Side-chain substitutions in a nanobody against SUFU

The target was Suppressor of fused protein (SUFU) from Butyrivibrio.

Target sequence: MRNIIVNNGNIDLSFFENFDGVEDKLSFKLIGIKDNLEYLEDIPYRKFEDLAMVPICMVRNAEIGEGHITIKDSHLDLWGITCDRLWENLIENAAKISRIKMVSMSDFLGEEYINDSEVLQNIIIVSNKEQNYGAGAILYPGVLEKISDKYGKNLYVLPASVHEVLVLPERGDENEAEMLESIVRQVNAGVLSREEFLSDKIYYYEKSAGNLAVCE

Starting nanobody, numbered sequentially along the chain: QVQLQESGGGLVQPGGSLRLSCAASGFTISRYAMSWVRQAPGEGREWVSSILLAGWFKWYADSVKGRFTIARDNVKNTLYLLMDSLKSDDTAVYYCAKGDFSSKRGEYDYWGQGTQVTVSS

Structure prediction before any mutation:
């Protein structure tokens, strides 16, 4: 299978020329702000704490699977739309087309490998179907609320990478947040590549308020 | 197309070291759970080690813990198994296997052809 997007001569036949052709392909990815300031300069992103929600247009190629085009300020100019119009239904559309994938760590590894680590017993891995820039799935409507309701607990959210996050029901142990933050920093420093890095911070979902924010 | 190509096996004396490589194409290795599995002659396949969630978690069978290290190189899209303090019991064909995090351990989508490791005195 070859490219499914065709440029016949110097004419771009892409749906991408008009916002009407892009709107139902809109999604976003999460990246850290501080390490991507230059990259973000011409992007109409939205901020969530220390992270940028970068608007993207999903593109499918039969041989590679899914790819995306990062939406730039110049594209808004081309389409004659505002940033507010871009974001109006973007998050809802992202949830619709990217589909959430949630798996408990015990199901993934089998219980015999989990029982040696209390931290791992209740971890829920959250991503998208393609496991590509799926960390943003925690910002899809109702996702954390549903997890929190299932366990009857507040939640910690750990940024494993740009591709997935780990969600843990709060145990309430003393120094729980401090310990989890230390683990995130150790993994980021020792294991993750720069392309995979999302954040050194952890996030807290408060069930009563329905609010997600940096923990501390 | 997804392809996995193992290399780096060979004959080594007890106590020696080897580094196995698994070159991947058709997918991005860091987005998936990757495993090493081995099969000794006349035996079933034995899980050796896994790496998942961009390297957040690395697991090892009890028989190899402390001696083997799983790693990856995203630039080369390659999985590694560094084997130290090799024993005759480590003699096997070693396979690289791809799963995803919704699959249980032992459920792999794709396998390589394997590379032979022989530990003999």
């Amino acid at each position: 299978m070859r490219n499914i997007i065709v440029n016949n001569g110097n004419i771009d036949l892409s749906f991408f020329e008009n916002f009407d052709g892009v709107e139902d392909k809109l999604s976003f990815k999460l990246i850290g702000i501080k390490d991507n300031l230059e990259y973000l300069e011409d992007i109409p992103y939205r901020k969530f704490e220390d992270l940028a929600m970068v608007p993207i247009c999903m593109v499918r190629n039969a041989e590679i699977g899914e790819g995306h085009i990062t939406i730039k300020d110049s594209h808004l100019d081309l389409w004659g739309i505002t940033c507010d119009r871009l974001w109006e239904n973007l998050i809802e559309n992202a949830a619709k087309i990217s589909r959430i994938k949630m798996v408990s760590m015990s199901d993934f590894l089998g219980e015999e490998y989990i029982n040696d680590s209390e931290v791992l017993q209740n971890i829920i891995i959250v991503s998208n179907k393609e496991q590509n820039y799926g960390a943003g799935a925690i910002l899809y409507p109702g996702v954390l609320e549903k997890i929190s309701d299932k366990y009857g607990k507040n939640l910690y959210v750990l940024p494993a990478s740009v591709h997935e996050v780990l969600v843990l029901p709060e145990r309430g142990d003393e120094n729980e947040a401090e310990m989890l933050e230390s683990i995130v920093r150790q993994v980021n420093a020792g294991v993750l590549s720069r392309e995979e890095f999302l954040s050194d911070k952890i996030y807290y979902y408060e069930k009563s308020a329905g609010n997600l924010a940096v923990c501390e | 197309q997804v392809q996995l190509q193992e290399s780096g096996g060979g004959l080594v004396q007890p106590g020696g070291s080897l580094r196995l490589s698994c070159a991947a194409s058709g997918f991005t290795i860091s987005r998936y759970a990757m495993s090493w599995v081995r099969q000794a002659p006349g035996e079933g396949r034995e899980w050796v080690s896994s790496i998942l969630l961009a390297g957040w978690f690395k697991w090892y069978a009890d028989s190899v813990k402390g001696r083997f290290t799983i790693a990856r190189d995203n630039v080369k899209n390659t999985l590694y198994l560094l084997m130290d303090s090799l024993k005759s019991d480590d003699t096997a064909v070693y396979y690289c296997a791809k799963g995803d995090f919704s699959s249980k351990r032992g459920e792999y989508d794709y396998w390589g052809q394997g590379t032979q490791v022989t530990v003999s005195s």

All structures were predicted, and every judgement of binding was computed from their interfaces rather than measured.

1. The first candidate combined F101L and R105W in the nanobody's CDR3 and was predicted to bind more tightly than the starting design. Leu101 gave up the phenyl ring's contacts with target Val103 and Ser127, but reached Phe108 and formed a backbone hydrogen bond to Gln131. Trp105 exchanged several polar interactions, including a salt bridge to target Glu112, for added packing against Phe108 alongside Leu109 and Tyr113. Nonpolar contact may suit this patch, although neither substitution could be credited alone. Both were carried forward.

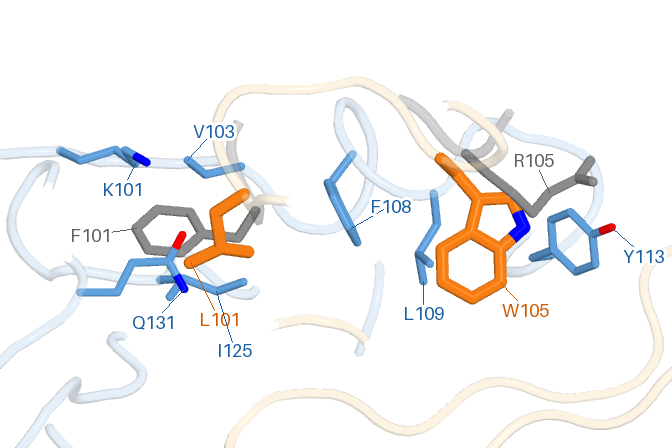
F101L and R105W, with old side chains in gray, new ones in orange and target residues, including Phe108, Tyr113 and Gln131, in blue. In every panel, a dashed line is a polar contact in that particular model; only those that persist from model to model count as bonds in the text.

2. With A54L in CDR2, predicted affinity was lower than for the best design so far. Ala54 had only grazed target Glu164, Val191, Leu192 and Glu196, and the leucine variant could not be placed reliably on the target. The space around the methyl group may have been too small for a larger side chain, and alanine was kept.

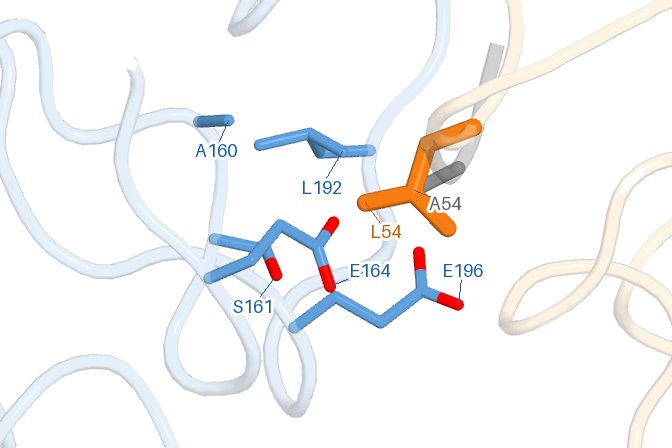
A54L beside target Glu164, Leu192 and Glu196.

3. D100Y in CDR3 made the nanobody less likely to bind, by the model, and was dropped. Asp100 had formed a salt bridge with target Lys101, a charge pairing that neutral tyrosine cannot supply. That loss was a plausible cause, though there was no dependable structure of the variant complex to confirm it.

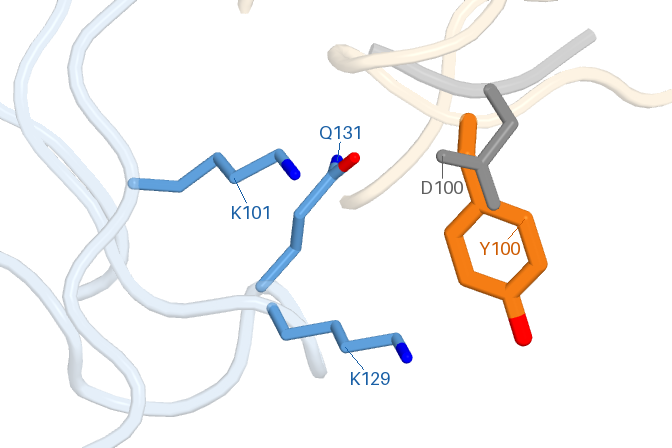
D100Y with target Lys101, Lys129 and Gln131.

4. The CDR2 substitution G55I was predicted to be severely damaging. Gly55 had made only glancing contact with target Val191, and the variant's binding geometry was uncertain. Glycine needs little room and allows backbone angles that β-branched isoleucine resists, so it may have mattered for the shape of the loop. It was retained.

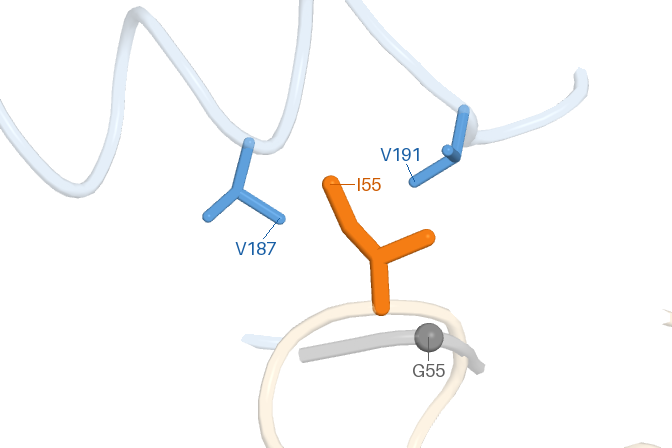
G55I near target Val187 and Val191.

5. A candidate carrying G55K and W56R in CDR2 was predicted to bind far more weakly and was set aside. Trp56 had lain against target Leu158, Ala160, Leu166, Ile183, Val184 and Val187, with a hydrogen bond to the Ala160 backbone. No reliable arrangement emerged for the variant. Two positive charges would probably suit this hydrophobic pocket poorly, but losing Gly55 could have been costly enough by itself.

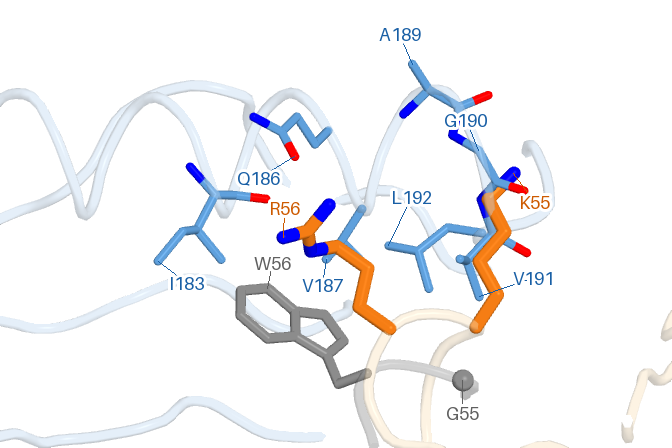
G55K and W56R laid onto the earlier design's pose, with target Ile183, Val187 and Val191.

6. Predicted affinity was also much lower with F57T in CDR2. The ring of Phe57 had rested against target Met105, Leu120, Ile123 and Leu166, whereas the threonine variant could not be positioned with confidence. A short, partly polar side chain presumably could not cover the same nonpolar surface, and phenylalanine stayed.

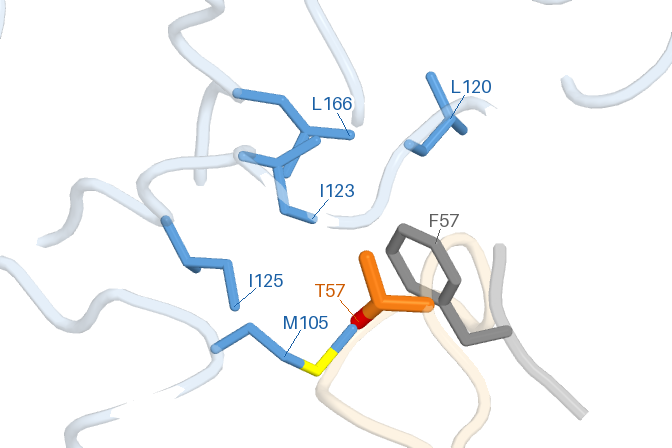
F57T among target Met105, Leu120, Ile123 and Leu166.

7. G99R in CDR3 was predicted to be advantageous. Glycine had made no consistent contact, whereas Arg99 lay against target Phe108 and hydrogen-bonded to its backbone. Binder Ala33 also met Phe108, while Trp105 lost its hold on that residue and binder Leu52 parted from target Met105. Arginine's long stem and hydrogen-donating tip apparently outweighed these losses, and the candidate became the best design so far.

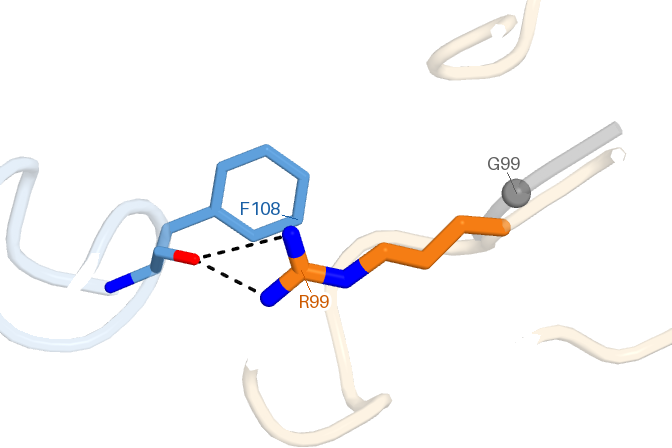
G99R and target Phe108.

8. A54Y in CDR2 left the nanobody far less likely to bind, by the model, and was not kept. Tyr54 made more contact than alanine, hydrogen-bonding to target Ser161 and Glu164 and pressing against Val191, Leu192 and Glu196. However, binder Arg31 and Tyr32 lost their packing on target Asn132 and Gln131, respectively, and binder Trp56 lost its hydrogen bond. The large ring seemed to gain its contacts at the expense of the surrounding fit.

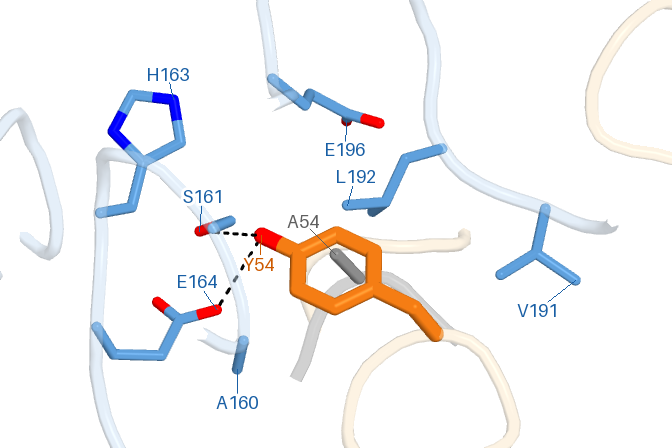
A54Y with target Ser161, Glu164, Val191, Leu192 and Glu196.

9. Pairing L52F in CDR2 with the CDR3 reversion R99G gave lower predicted affinity. Phe52 touched target Met105 as well as Phe108, and binder Trp105 regained Phe108, but the Arg99 interactions and the Asp100 salt bridge disappeared. Since arginine had already outperformed glycine at position 99, the reversion might explain the result, leaving the effect of Phe52 unresolved. Neither substitution was adopted.

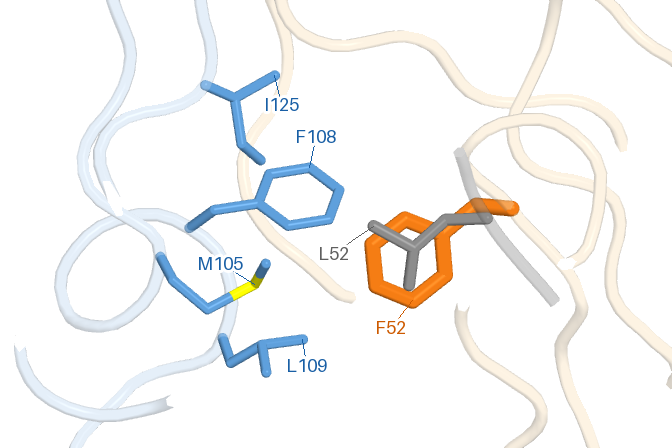
L52F beside target Met105, Phe108, Leu109 and Ile125.

10. The candidate with L53M and A54F in CDR2 was predicted to bind more weakly and went no further. Met53 kept leucine's contact with target Glu164 but lost Ile125 and Leu166, while Phe54 reached target Ser161, Leu192 and Glu196. As with Tyr54, binder Arg31 lost target Asn132 and the hydrogen bond from binder Trp56 vanished. The recurrence suggested crowding at position 54, although methionine may have contributed.

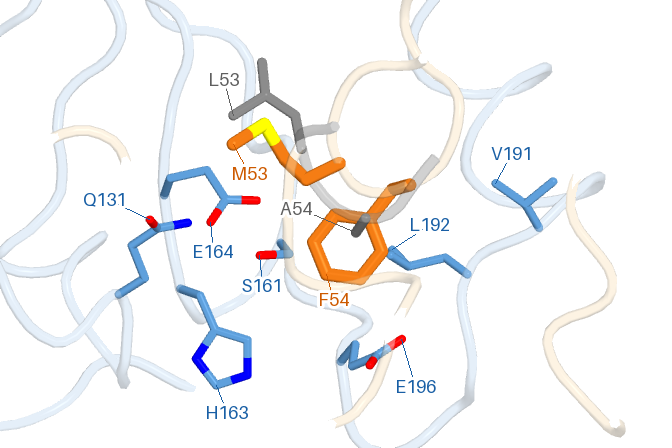
L53M and A54F near target Ser161, Glu164, Leu192 and Glu196.

11. In CDR1, A33L was predicted to be damaging, so alanine remained. Both side chains packed against target Phe108. Binder Arg31 lost contact with target Asn132 but gained a hydrogen bond to His163, and binder Leu52 and Trp59 picked up target Met105 and Tyr113, respectively. These contacts did not explain the decline.

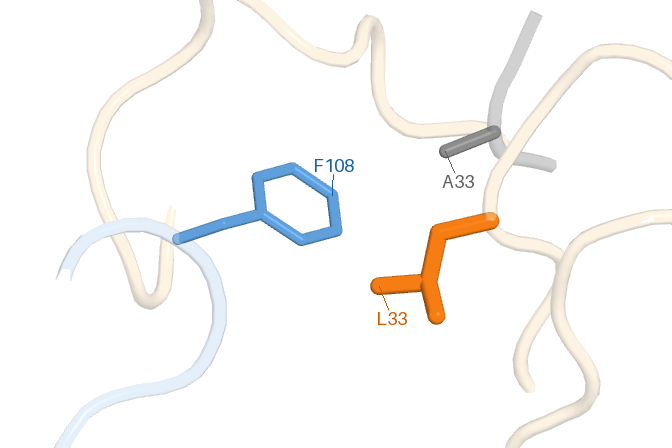
A33L and target Phe108.

12. S30R in CDR1 together with W59Q in CDR2 lowered predicted affinity sharply, and both were discarded. Ser30 had hydrogen-bonded to target Glu196, whereas Arg30 merely lay against it despite their opposite charges. Trp59 had packed against target Leu109, but glutamine only brushed Leu109 and Tyr113. Either the lost hydrogen bond or the lost aromatic surface could have been responsible.

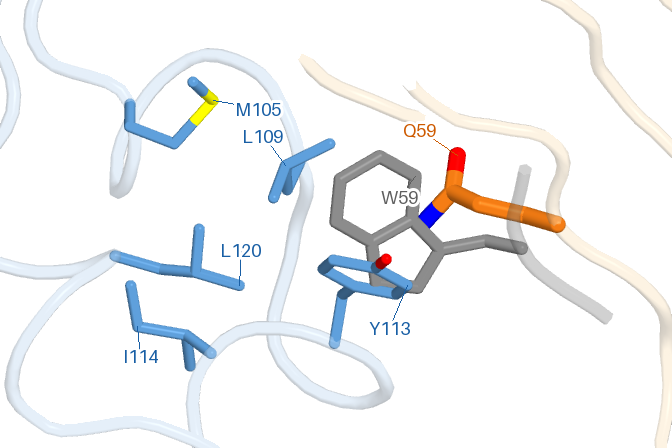
W59Q with target Leu109, Tyr113 and Leu120.

13. L53A in CDR2 made the nanobody more likely to bind, by the model. Leucine had contacted target Ile125, Glu164 and Leu166, while alanine scarcely reached Glu164. Elsewhere, binder Leu52, Ala54 and Leu101 gained packing on target Met105, Ala160 and Val103, respectively, although binder Trp56 lost its hydrogen bond and Phe57 lost target Leu166. Removing bulk may have let neighbouring residues settle more favorably. Ala53 was incorporated into the best design so far.

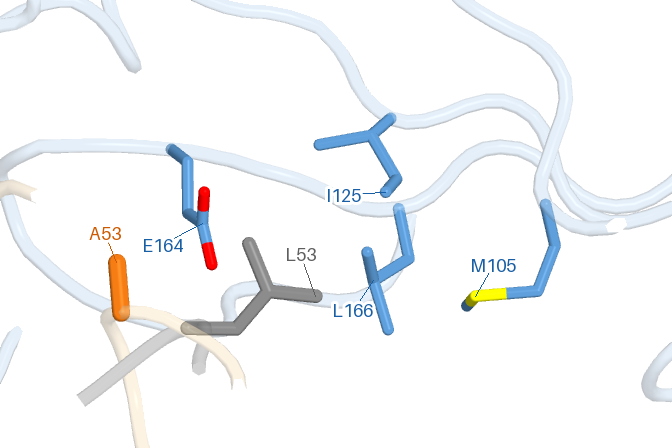
L53A among target Met105, Ile125, Glu164 and Leu166.

14. The combination of S30R in CDR1 and G55I in CDR2 was predicted to bind much more weakly and was rejected. It replaced the serine bonded to target Glu196 and the glycine beside Val191, and yielded no trustworthy complex. G55I had been severely damaging alone in an earlier prediction, so this result said little about Arg30.

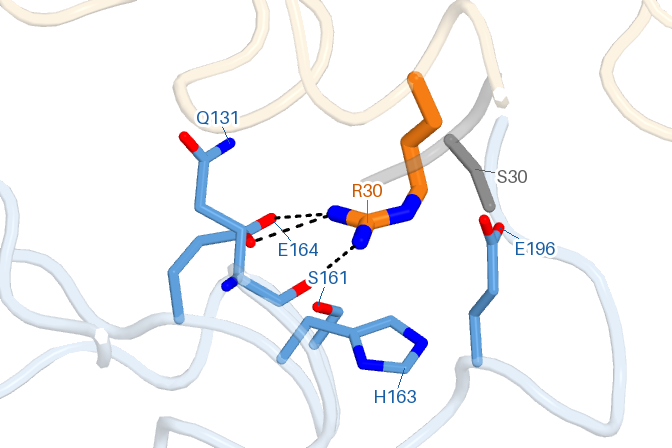
S30R near target Gln131, His163 and Glu196.

15. A33G in CDR1 with D100P in CDR3 was predicted to be highly damaging. Gly33 lacked alanine's contact with target Phe108, and Pro100 only skimmed Phe108 and Gln131 in place of the salt bridge to Lys101. Framework Asn74 also lost its hydrogen bond to target Glu196. Both substitutions could have altered backbone flexibility too, but their effects were not separable, and neither was kept.

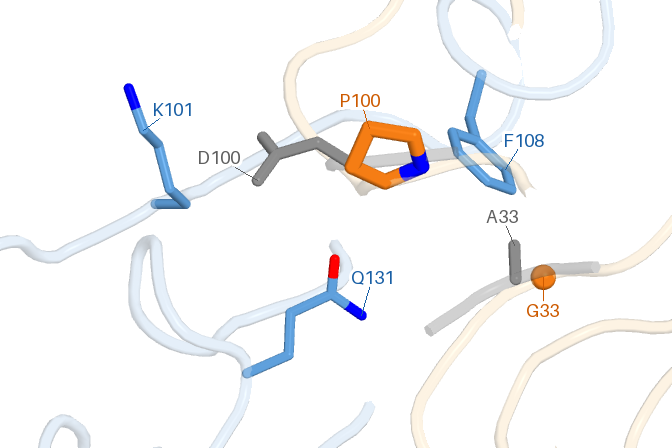
A33G and D100P with target Lys101, Phe108 and Gln131.

16. Predicted affinity was lower with L52I in CDR2. Leu52 had spanned target Met105, Phe108 and Ile125, whereas its isomer reached only Met105. In the binder's CDR3, Asp100 lost its salt bridge, Leu101 lost target Val103 and Trp105 lost target Gly110. Branching nearer the backbone apparently spoiled the fit even at equal size, and leucine was retained.

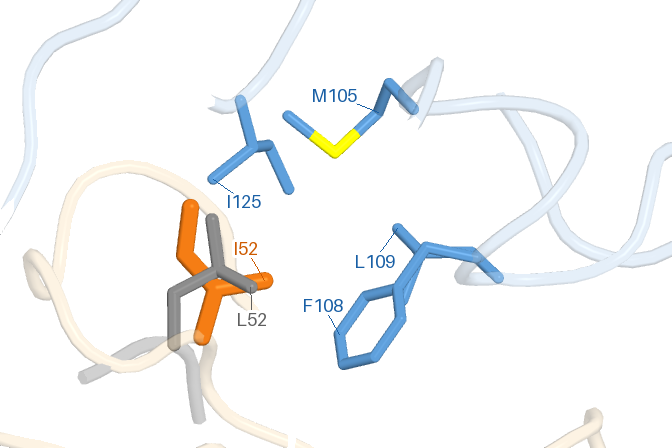
L52I beside target Met105, Phe108 and Ile125.

17. With A54I in CDR2 and L101T in CDR3, the nanobody was much less likely to bind, by the model, and the pair was dropped. Ala54 had by now packed against target Ala160 and Glu164, with a backbone hydrogen bond to the latter, while Leu101 touched target Val103, Phe108, Ile125 and Gln131. The variant's placement was uncertain. Added bulk at position 54 and reduced hydrophobic surface at 101 were both plausible causes.

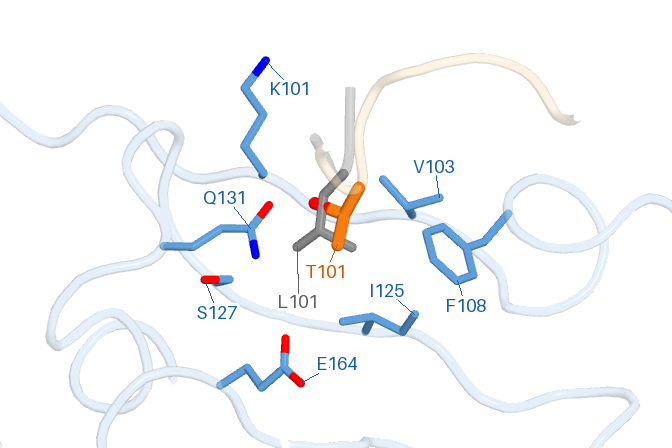
L101T among target Val103, Phe108, Ile125 and Gln131.

18. The candidate bearing D100I in CDR3 was predicted to bind more weakly, and aspartate stayed. Isoleucine lost the salt bridge to target Lys101 and made only faint contact with Phe108 and Gln131. Binder Leu101 reached Lys101 and Trp105 gained a hydrogen bond to the target's Leu109 backbone, but framework Asn74 lost its bond to target Glu196. As with tyrosine and proline here, the missing negative charge offered a likely explanation.

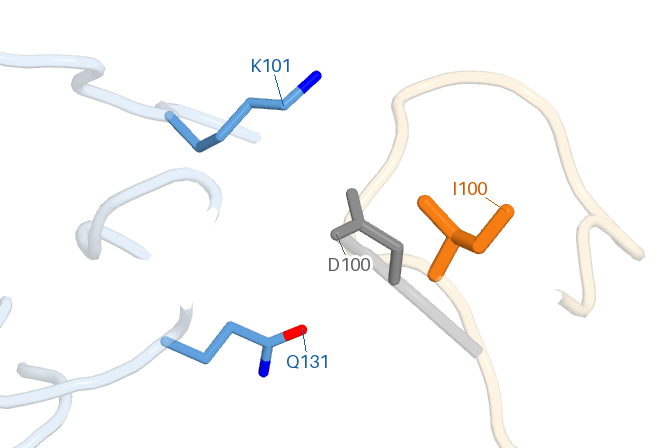
D100I with target Lys101 and Gln131.

The best design overall was candidate 13, which carried L53A, G99R, F101L and R105W. Its interface was modelled with confidence, and it was predicted to bind far more tightly than the starting nanobody.

Final sequence: QVQLQESGGGLVQPGGSLRLSCAASGFTISRYAMSWVRQAPGEGREWVSSILAAGWFKWYADSVKGRFTIARDNVKNTLYLLMDSLKSDDTAVYYCAKRDLSSKWGEYDYWGQGTQVTVSS

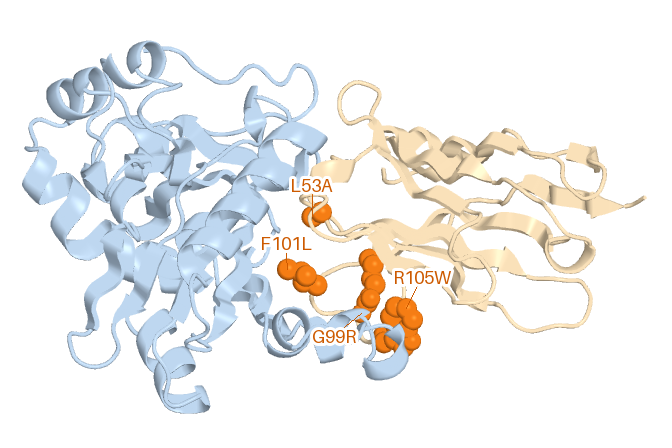
The whole final complex, with the target in pale blue, the nanobody in pale orange and the side chains that differ from the start as orange spheres.

Taken together, the predictions favored a binder that covered two hydrophobic regions of SUFU. Binder Trp56 occupied the pocket lined by target Leu158, Ala160, Leu166, Ile183, Val184 and Val187. The surface around target Met105, Phe108, Leu109, Tyr113, Leu120 and Ile125 was met by leucines at binder positions 52 and 101 and aromatic rings at 57, 59 and 105. Single substitutions supported Leu52 and Phe57 directly, while the case for the others rested on contacts and paired changes.

Around this packing, the predictions favored specific polar partners: an acidic side chain at binder position 100 for target Lys101, and arginine at 99 for the Phe108 backbone. In the final model, binder Ser30 and Asn74 also hydrogen-bonded to target Glu196, and binder Arg31 to the backbone of target Glu130 and Gln131.

Small residues were preferred elsewhere, with alanine at binder positions 33, 53 and 54 and glycine at 55. By the model, the changes to avoid were enlarging these residues, introducing β-branching at 52, replacing the ring at 57 with a small polar group and removing the charge at 100, even where a replacement brought new contacts of its own.